The target is a protein known as Required for excision 1-B domain containing, from Euteleostomi, and the sequence used here may represent one domain of it. The starting design is a helical minibinder of 83 residues. All structures and outcomes described here come from computation, and none has been measured in an experiment.

Target sequence: MSSPDVKSLVRRFYVLQAERVEAYKLFEEGHEAYLRTGPHYDFGHYRQLVHEITKAFCAISNEILEVKERLHRDFDRPDLSEHIEKLQRREKQKLELTAKLQLAKQSVQDHPDDEGCHEKVREIKQDIIKNKEALSEILQDFKYDSEEPE

Starting binder sequence: MSEEERERRRIEEFVRSEEFRELVEEVRRRLREGEIEEDELVDEAFELFEKVKGRFSKPHRAILLLFIIFRIYFGLDPRRLFE

The predicted pose of the binder on its target:
């Protein structure tokens, strides 16, 4: 049975994950809007979005690391802390892949007859699918261990 | 080589350059010495972007911005974005 303070940290973690998912949605929507302004790309709104989204990702990541540390240090749950550490590595990869996809999508729009550009987009999308599967497995393990009786 | 391909190569050369490394290290030095706080790193990355963006055409500035953000704030090798 989890202590009330462990349950509170787990709940906080899920809130932070939901905020991160929403930040990714906003980032993707903003990039799509930016691409629609091509070939005279209106960088100004996209730049402001990147600024706000990056601050959000940083704040979210810092709070998640606080939860990770407290689970280990204060409540002797290195199992939960390790799941969060694995999650953070995969979330960094997700952000890198998201940026790669945005760059590749602009290349497709700029060179629509270049099959190499289209192939690059498909390749990155496959990498994103693999990363999402790994994230899902980590979250499933975290959920199971967080609900396990002590 | 198309104009777009030449500009991408110029960005790659710049982010691998000694100049870029020195600019990034100056931001990191200021952080280490307390001249800036961690929550100011995004703003510092944007200041660096504004300093150098004029060297590159508007369609490629998104690429440059992401390189700078990833390098300064996330500490990631910008070459991974070209893989």

The binder presents mainly its third and fourth helices to a largely helical surface of the target. Along helix 3, Val42, Phe46 and Phe49 lie against a stretch of the target running from Phe43 to Lys55, while the binder's Asp43 and Glu50 form salt bridges with the target's Lys55 and Arg47. Helix 4 runs across the site, from Pro59 beside the target's Tyr41 to Phe74 beside the target's Leu95. At the margins, helix 1 approaches the target's Ser107 and Asp110, and Arg80 of helix 5 pairs with the target's Glu96.

Each variant carries one mutation in the binder and is compared with the parent, the best design up to that point.

The first variant has alanine in place of Glu50, and it ranks lower than the parent. The glutamate, on helix 3, forms a salt bridge with the target's Arg47. A methyl group has neither the reach nor the charge to do this, and the variant cannot be placed on the target with confidence. The ion pair may help to fix the binder's position, and the parent keeps it.

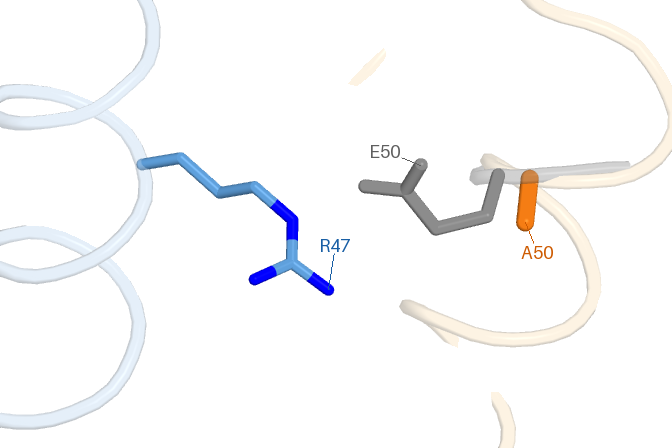
Alanine in place of Glu50 near the target's Arg47, with the old side chain in gray, the new one in orange and target residues in blue. Each close-up shows one of several predicted models, with close polar atoms joined by dashes; some don't hold up in repeat predictions, and the text doesn't count them.

Glutamine in place of Phe74 brings a large predicted loss. In the parent, this ring on helix 4 rests against the target's Leu95; with the amide there, no reliable arrangement of the complex emerges. A leucine side chain offers an amide no hydrogen bonds, so the likely cost is the removal of a broad nonpolar surface with nothing in return.

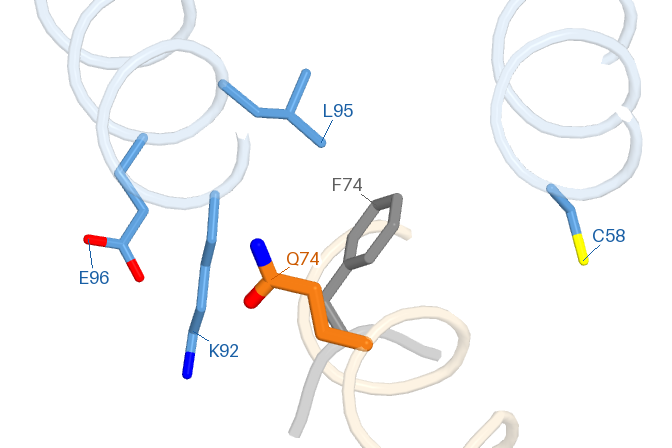
Glutamine in place of Phe74, with the target's Cys58, Lys92, Leu95 and Glu96.

With alanine in place of Tyr73, the design is a far better predicted binder. The tyrosine, also on helix 4, lies against the target's Cys58, whereas alanine only grazes Cys58 and Thr54. The new contacts appear elsewhere: the binder's Leu81 settles onto the target's Glu96 and Ala99, while the binder's Leu76 leaves Glu96. A plausible reading is that the bulky ring props the binder away from a better fit, so that touching the target is not in itself a benefit. This variant becomes the parent.

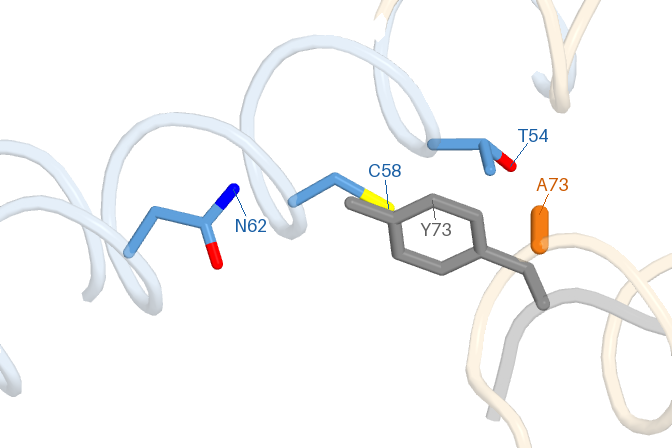
Alanine in place of Tyr73, with the target's Thr54, Cys58 and Asn62.

Leucine in place of the new Ala73 ranks far lower. It makes a fuller contact with the target's Thr54 than alanine does, but the earlier rearrangement is partly undone: the binder's Leu76 returns to the target's Glu96, and the binder's Leu81 loses it. Since an aromatic and an aliphatic side chain both fare much worse than alanine, size seems to be the difficulty here. Ala73 stays.

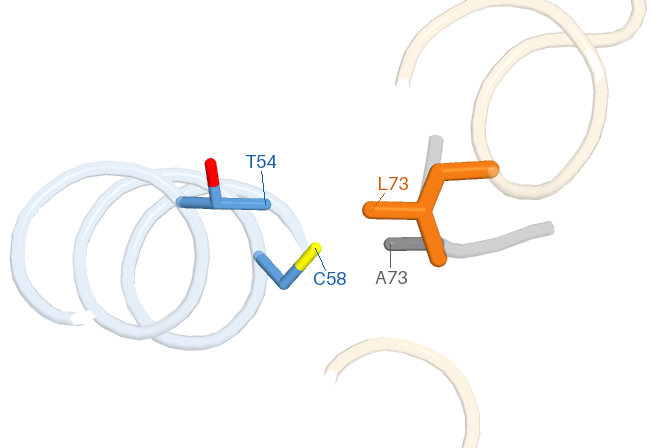
Leucine in place of Ala73, with the target's Thr54 and Cys58.

A turn earlier on helix 4, leucine in place of Ile69 gives a poorer predicted binder. Isoleucine lightly brushes the target's Val50 and Thr54, and leucine sits more firmly on Thr54. Meanwhile the binder's Leu65 loses the target's Arg47, and the binder's Leu81 loses the target's Glu96. The two isomers differ only in where they branch, which appears to be enough to disturb the seating elsewhere.

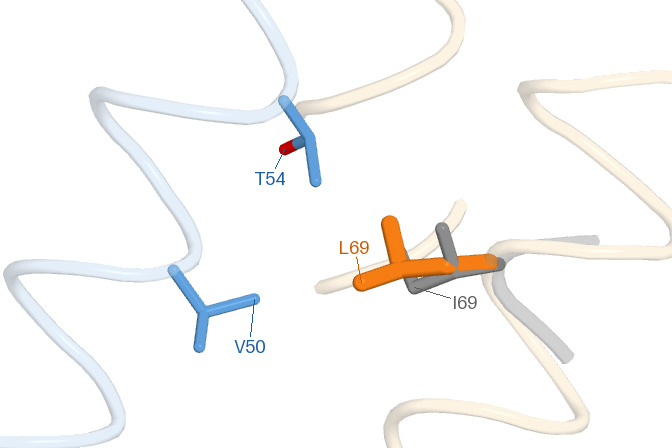
Leucine in place of Ile69, with the target's Val50 and Thr54.

Phenylalanine in place of Leu66 leaves the ranking about where it was. From helix 4, leucine touches the target's Leu103, and the larger ring reaches the target's Phe27 and Ala99 as well. Against this, the binder's Ala62 parts from the target's Phe43 and Tyr46, and Leu81 of the binder parts from Glu96. The gains and losses may simply cancel, and the parent retains leucine.

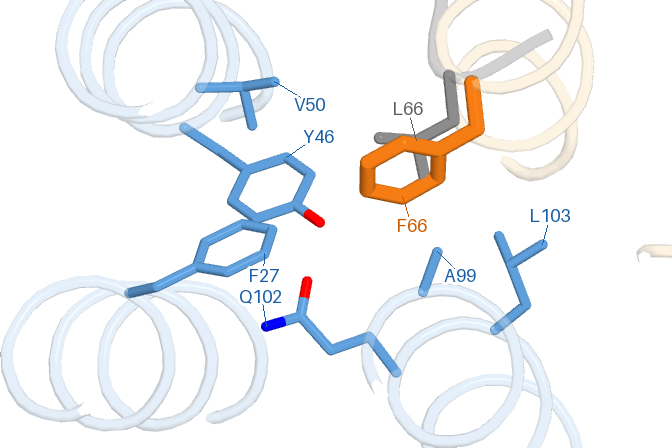
Phenylalanine in place of Leu66, with target residues including Phe27, Ala99 and Leu103.

A large predicted loss follows from isoleucine in place of Leu65. This helix 4 leucine nestles among the target's Phe43, Arg47 and Val50, and without it the binder's position becomes uncertain. Isoleucine is just as large and just as nonpolar, but it branches next to the backbone and so fills space differently. The result suggests a site that recognizes shape as well as hydrophobicity.

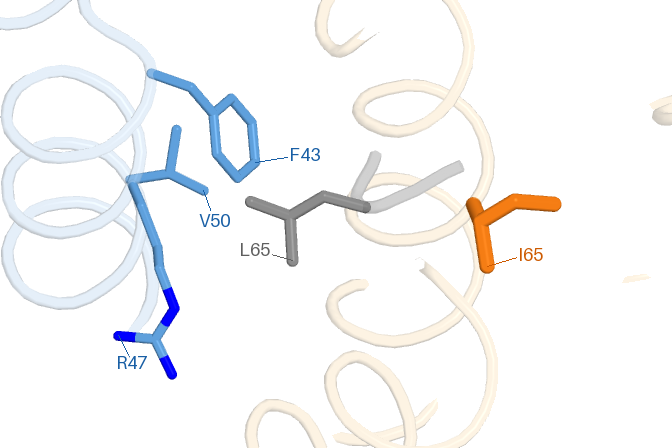
Isoleucine in place of Leu65, with the variant laid onto the parent's pose beside the target's Phe43, Arg47 and Val50.

The variant with glutamine in place of Glu50 ranks far below the parent. Glutamine keeps the length of glutamate and can form hydrogen bonds, yet the salt bridge to the target's Arg47 dwindles to a faint contact. Taken with the alanine variant, this points to the negative charge as the useful feature of position 50.

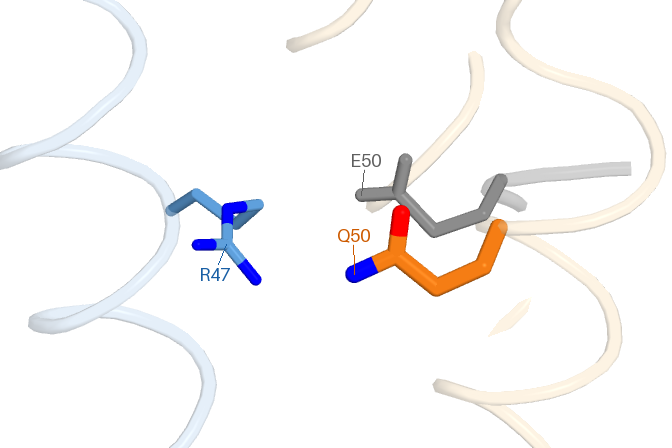
Glutamine in place of Glu50, with the target's Arg47.

On helix 5, arginine in place of Leu81 makes a much poorer predicted binder. Leucine covers the target's Glu96, Ala99 and Lys100, but arginine finds no lasting contact, even with an acidic residue in that patch. The binder also loses the salt bridge from Arg80 to the target's Glu96 and, farther off, a backbone hydrogen bond from Pro59 to the target's Gln106. Glutamate and lysine have nonpolar stems beneath their charged tips, and these, together with the alanine, probably make a surface better suited to leucine.

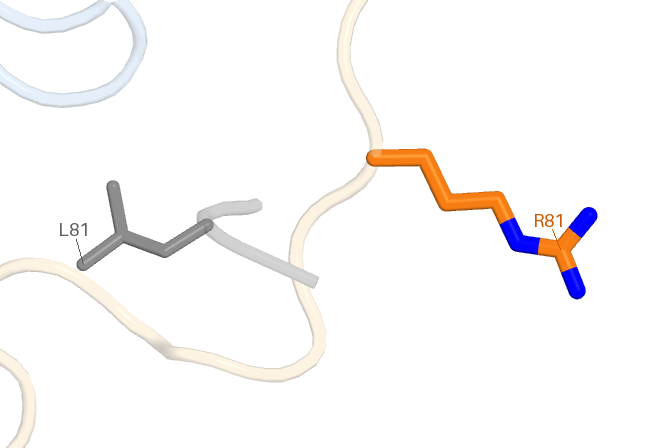
Arginine in place of Leu81, with the old binder laid onto the new pose and no target residue close enough to be drawn.

Aspartate in place of Leu81 ranks far lower. It too fails to stay in touch with the target, and the salt bridge between the binder's Arg80 and the target's Glu96 is again missing, although the binder's Phe82 now meets Glu96. Charges of both signs give a similar result, which argues that the loss of nonpolar contact matters more than any particular repulsion. Leu81 remains in the parent.

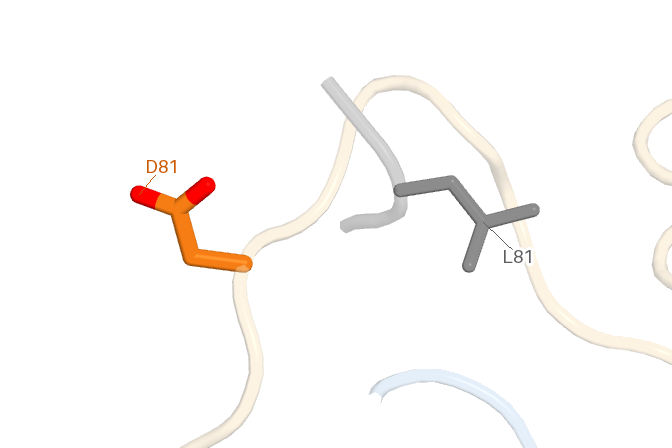
Aspartate in place of Leu81, with the old binder laid onto the new pose and no target residue near enough to show.

Leucine in place of Phe70 makes no appreciable difference to predicted binding. The ring on helix 4 spans the target's Leu95, Glu96 and Ala99, and the smaller leucine keeps only Leu95. The extra reach of phenylalanine apparently contributes little, but with no gain the mutation is not adopted.

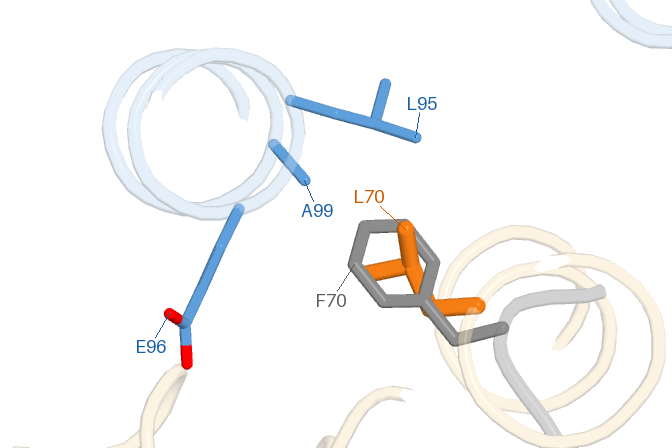
Leucine in place of Phe70, with the target's Leu95, Glu96 and Ala99.

At the binder's C-terminus, glutamine in place of Glu83 ranks about level with the parent. The glutamate has backbone hydrogen bonds to the target's Lys100 and Lys120, and glutamine preserves the one to Lys120. The same substitution is costly at position 50, but here the contacts involve backbone at a presumably mobile chain end, where side-chain charge may matter little. The parent is unchanged.

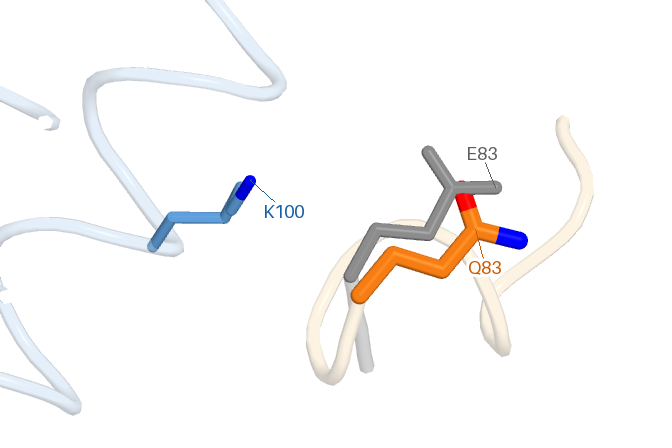
Glutamine in place of Glu83, with the target's Lys100.

Phenylalanine in place of Leu81 produces a predicted loss. The ring retains the target's Ala99 but gives up Glu96 and Lys100. Nearby, the binder's Leu76 moves onto the target's Glu96 as the binder's Phe70 moves off it. The penalty is smaller than for either charged residue, consistent with a position that needs a nonpolar side chain and fits leucine better than a rigid ring.

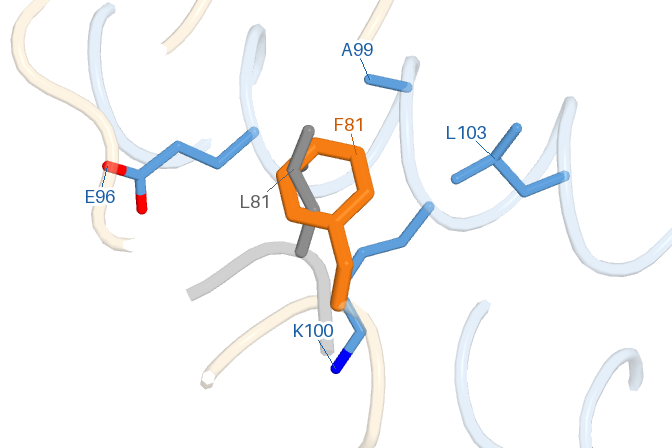
Phenylalanine in place of Leu81, with the target's Glu96, Ala99, Lys100 and Leu103.

With phenylalanine in place of Leu65, the variant ranks far lower. The ring meets the same target residues as leucine, Phe43, Arg47 and Val50, so the local contacts do not explain the drop. Its neighbors shift, however. The binder's Val42, Leu66 and Phe70 pick up the target's His51, Val50 and Phe27, respectively, while the binder's Phe46 loses Val50 and both Phe70 and Leu81 lose the target's Glu96. As with isoleucine, a departure from leucine's shape seems hard to accommodate.

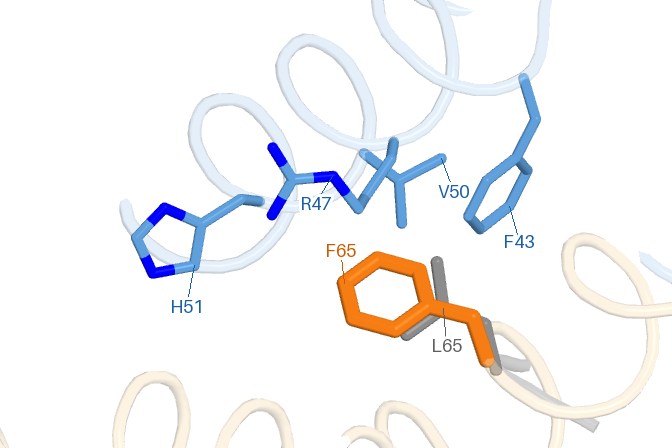
Phenylalanine in place of Leu65, with the target's Phe43, Arg47, Val50 and His51.

Isoleucine in place of Phe74 yields a far poorer predicted binder. In the current parent, the ring bridges the target's Thr54, Phe57, Cys58 and Leu95. Isoleucine holds none of these consistently, and the whole binder shifts, with its Val42 gaining the target's His51 and its Leu81 leaving the target's Glu96. Nonpolar character alone is evidently insufficient, and the reach and flat face of the ring are probably what this pocket requires.

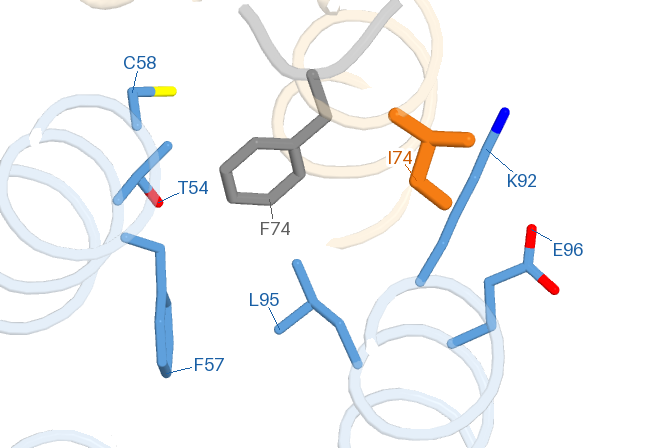
Isoleucine in place of Phe74, with target residues including Thr54, Phe57, Cys58 and Leu95.

The ranking is essentially unchanged by histidine in place of Phe70. The smaller, more polar ring only skims the target's Leu95, Glu96 and Ala99, where phenylalanine lies in full contact. Together with the leucine variant, this suggests that close packing at position 70 is dispensable. Phenylalanine stays, since histidine offers no advantage.

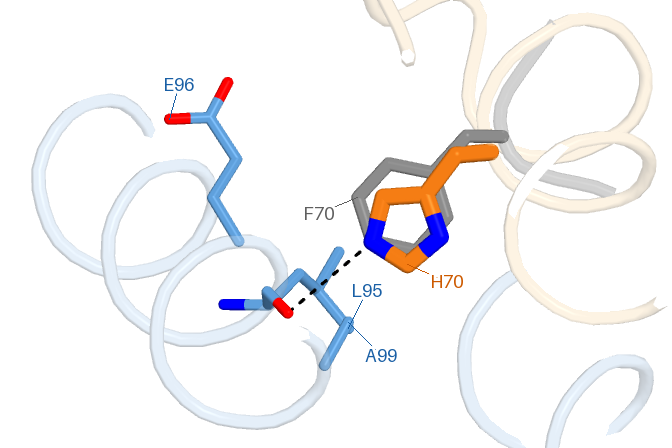
Histidine in place of Phe70, with the target's Leu95, Glu96 and Ala99.

Lysine in place of Phe74 results in a large predicted loss. The contacts with the target's Thr54, Phe57, Cys58 and Leu95 give way to a complex with no dependable geometry. Lysine is long, but it is also narrow and flexible, and it would bring a charge to a mostly nonpolar pocket. Like glutamine and isoleucine, it lacks the broad aromatic surface that appears to anchor this part of helix 4.

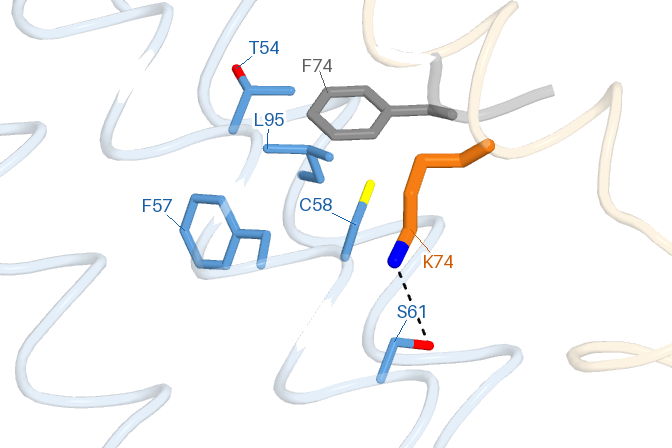
Lysine in place of Phe74, with target residues including Thr54, Phe57, Cys58 and Leu95.

Near the start of helix 1, proline in place of Glu4 ranks higher than the parent. Glutamate rests against the target's His111 and hydrogen bonds to it, whereas proline lies against the target's Asp110. The mutation removes a negative charge that in the starting design sits close to that aspartate. Proline is also well tolerated in the first turn of a helix, where its missing amide hydrogen costs little. Either charge relief or a stiffer backbone could outweigh the lost hydrogen bond, and Pro4 is carried forward.

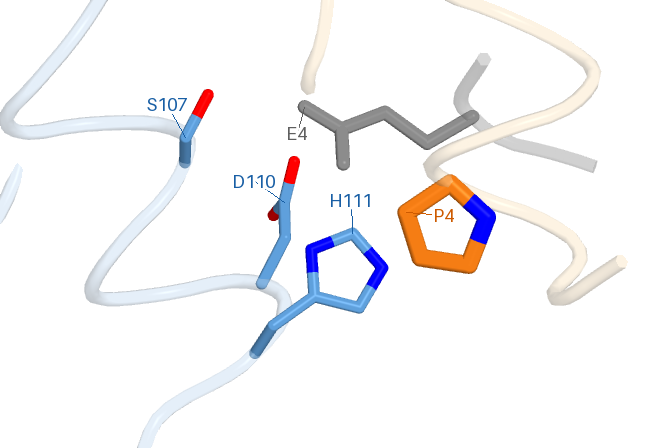
Proline in place of Glu4, with the target's Ser107, Asp110 and His111.

In the loop between helices 4 and 5, isoleucine in place of Leu76 gives a predicted gain. Leucine makes only glancing contact with the target's Lys92, Leu95 and Glu96. Isoleucine sits squarely against Lys92 and Glu96, presumably on their nonpolar stems, and the binder's Ile69 closes onto the target's Thr54. Branching next to the backbone, unfavorable at position 65, may suit this loop by holding the side chain against the surface. The mutation is kept.

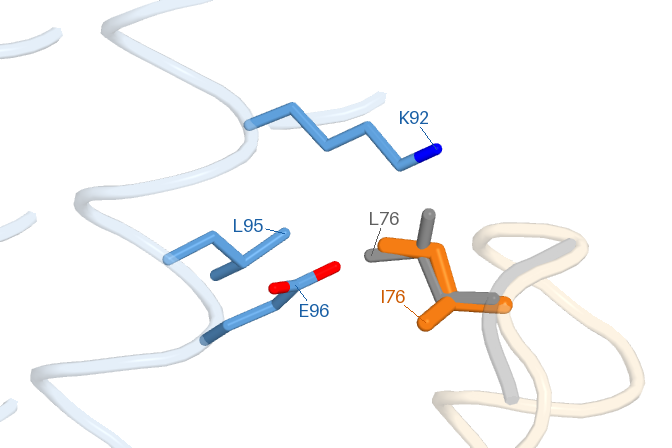
Isoleucine in place of Leu76, with the target's Lys92, Leu95 and Glu96.

The best design overall combines proline in place of Glu4, alanine in place of Tyr73 and isoleucine in place of Leu76. It ranks far higher than the starting design, and its interface is predicted with confidence.

Final binder sequence: MSEPERERRRIEEFVRSEEFRELVEEVRRRLREGEIEEDELVDEAFELFEKVKGRFSKPHRAILLLFIIFRIAFGIDPRRLFE

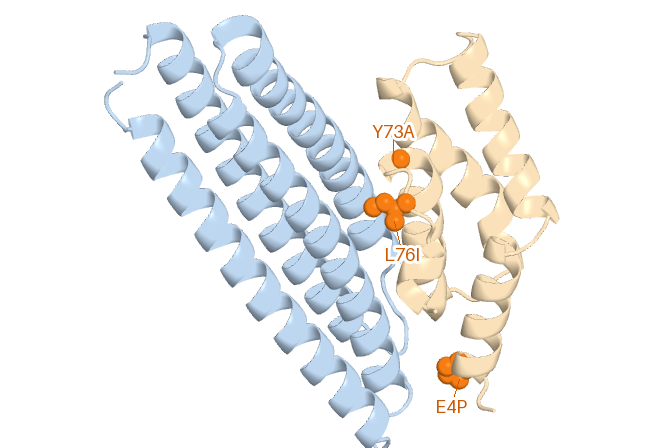
The final complex, with the target in pale blue, the binder in pale orange and the side chains that differ from the start as orange spheres.

Against this target, the predictions favor a few closely fitted nonpolar side chains supported by a well-placed charge. The binder needs the aromatic ring of Phe74 among the target's Thr54, Phe57, Cys58 and Leu95. It needs leucine at position 65 against the target's Phe43, Arg47 and Val50, and leucine at position 81 over the target's Glu96 and Ala99. An acidic side chain at binder position 50 should face the target's Arg47. Around these anchors, the preferred binder residues are a small one at 73, isoleucine over leucine at both 69 and 76, and proline over glutamate at 4, beside the target's Asp110. Binder positions 66, 70 and 83 tolerate the substitutions tried without benefiting from them.

The changes to avoid, by the same predictions, are bulk at position 73, charge or an aromatic ring at 81, loss of the charge at 50, loss of the ring at 74, and a different shape at 65. Added contact at a single residue is a poor guide on this surface, where the favored side chains appear to be those that let the rest of the binder settle into place.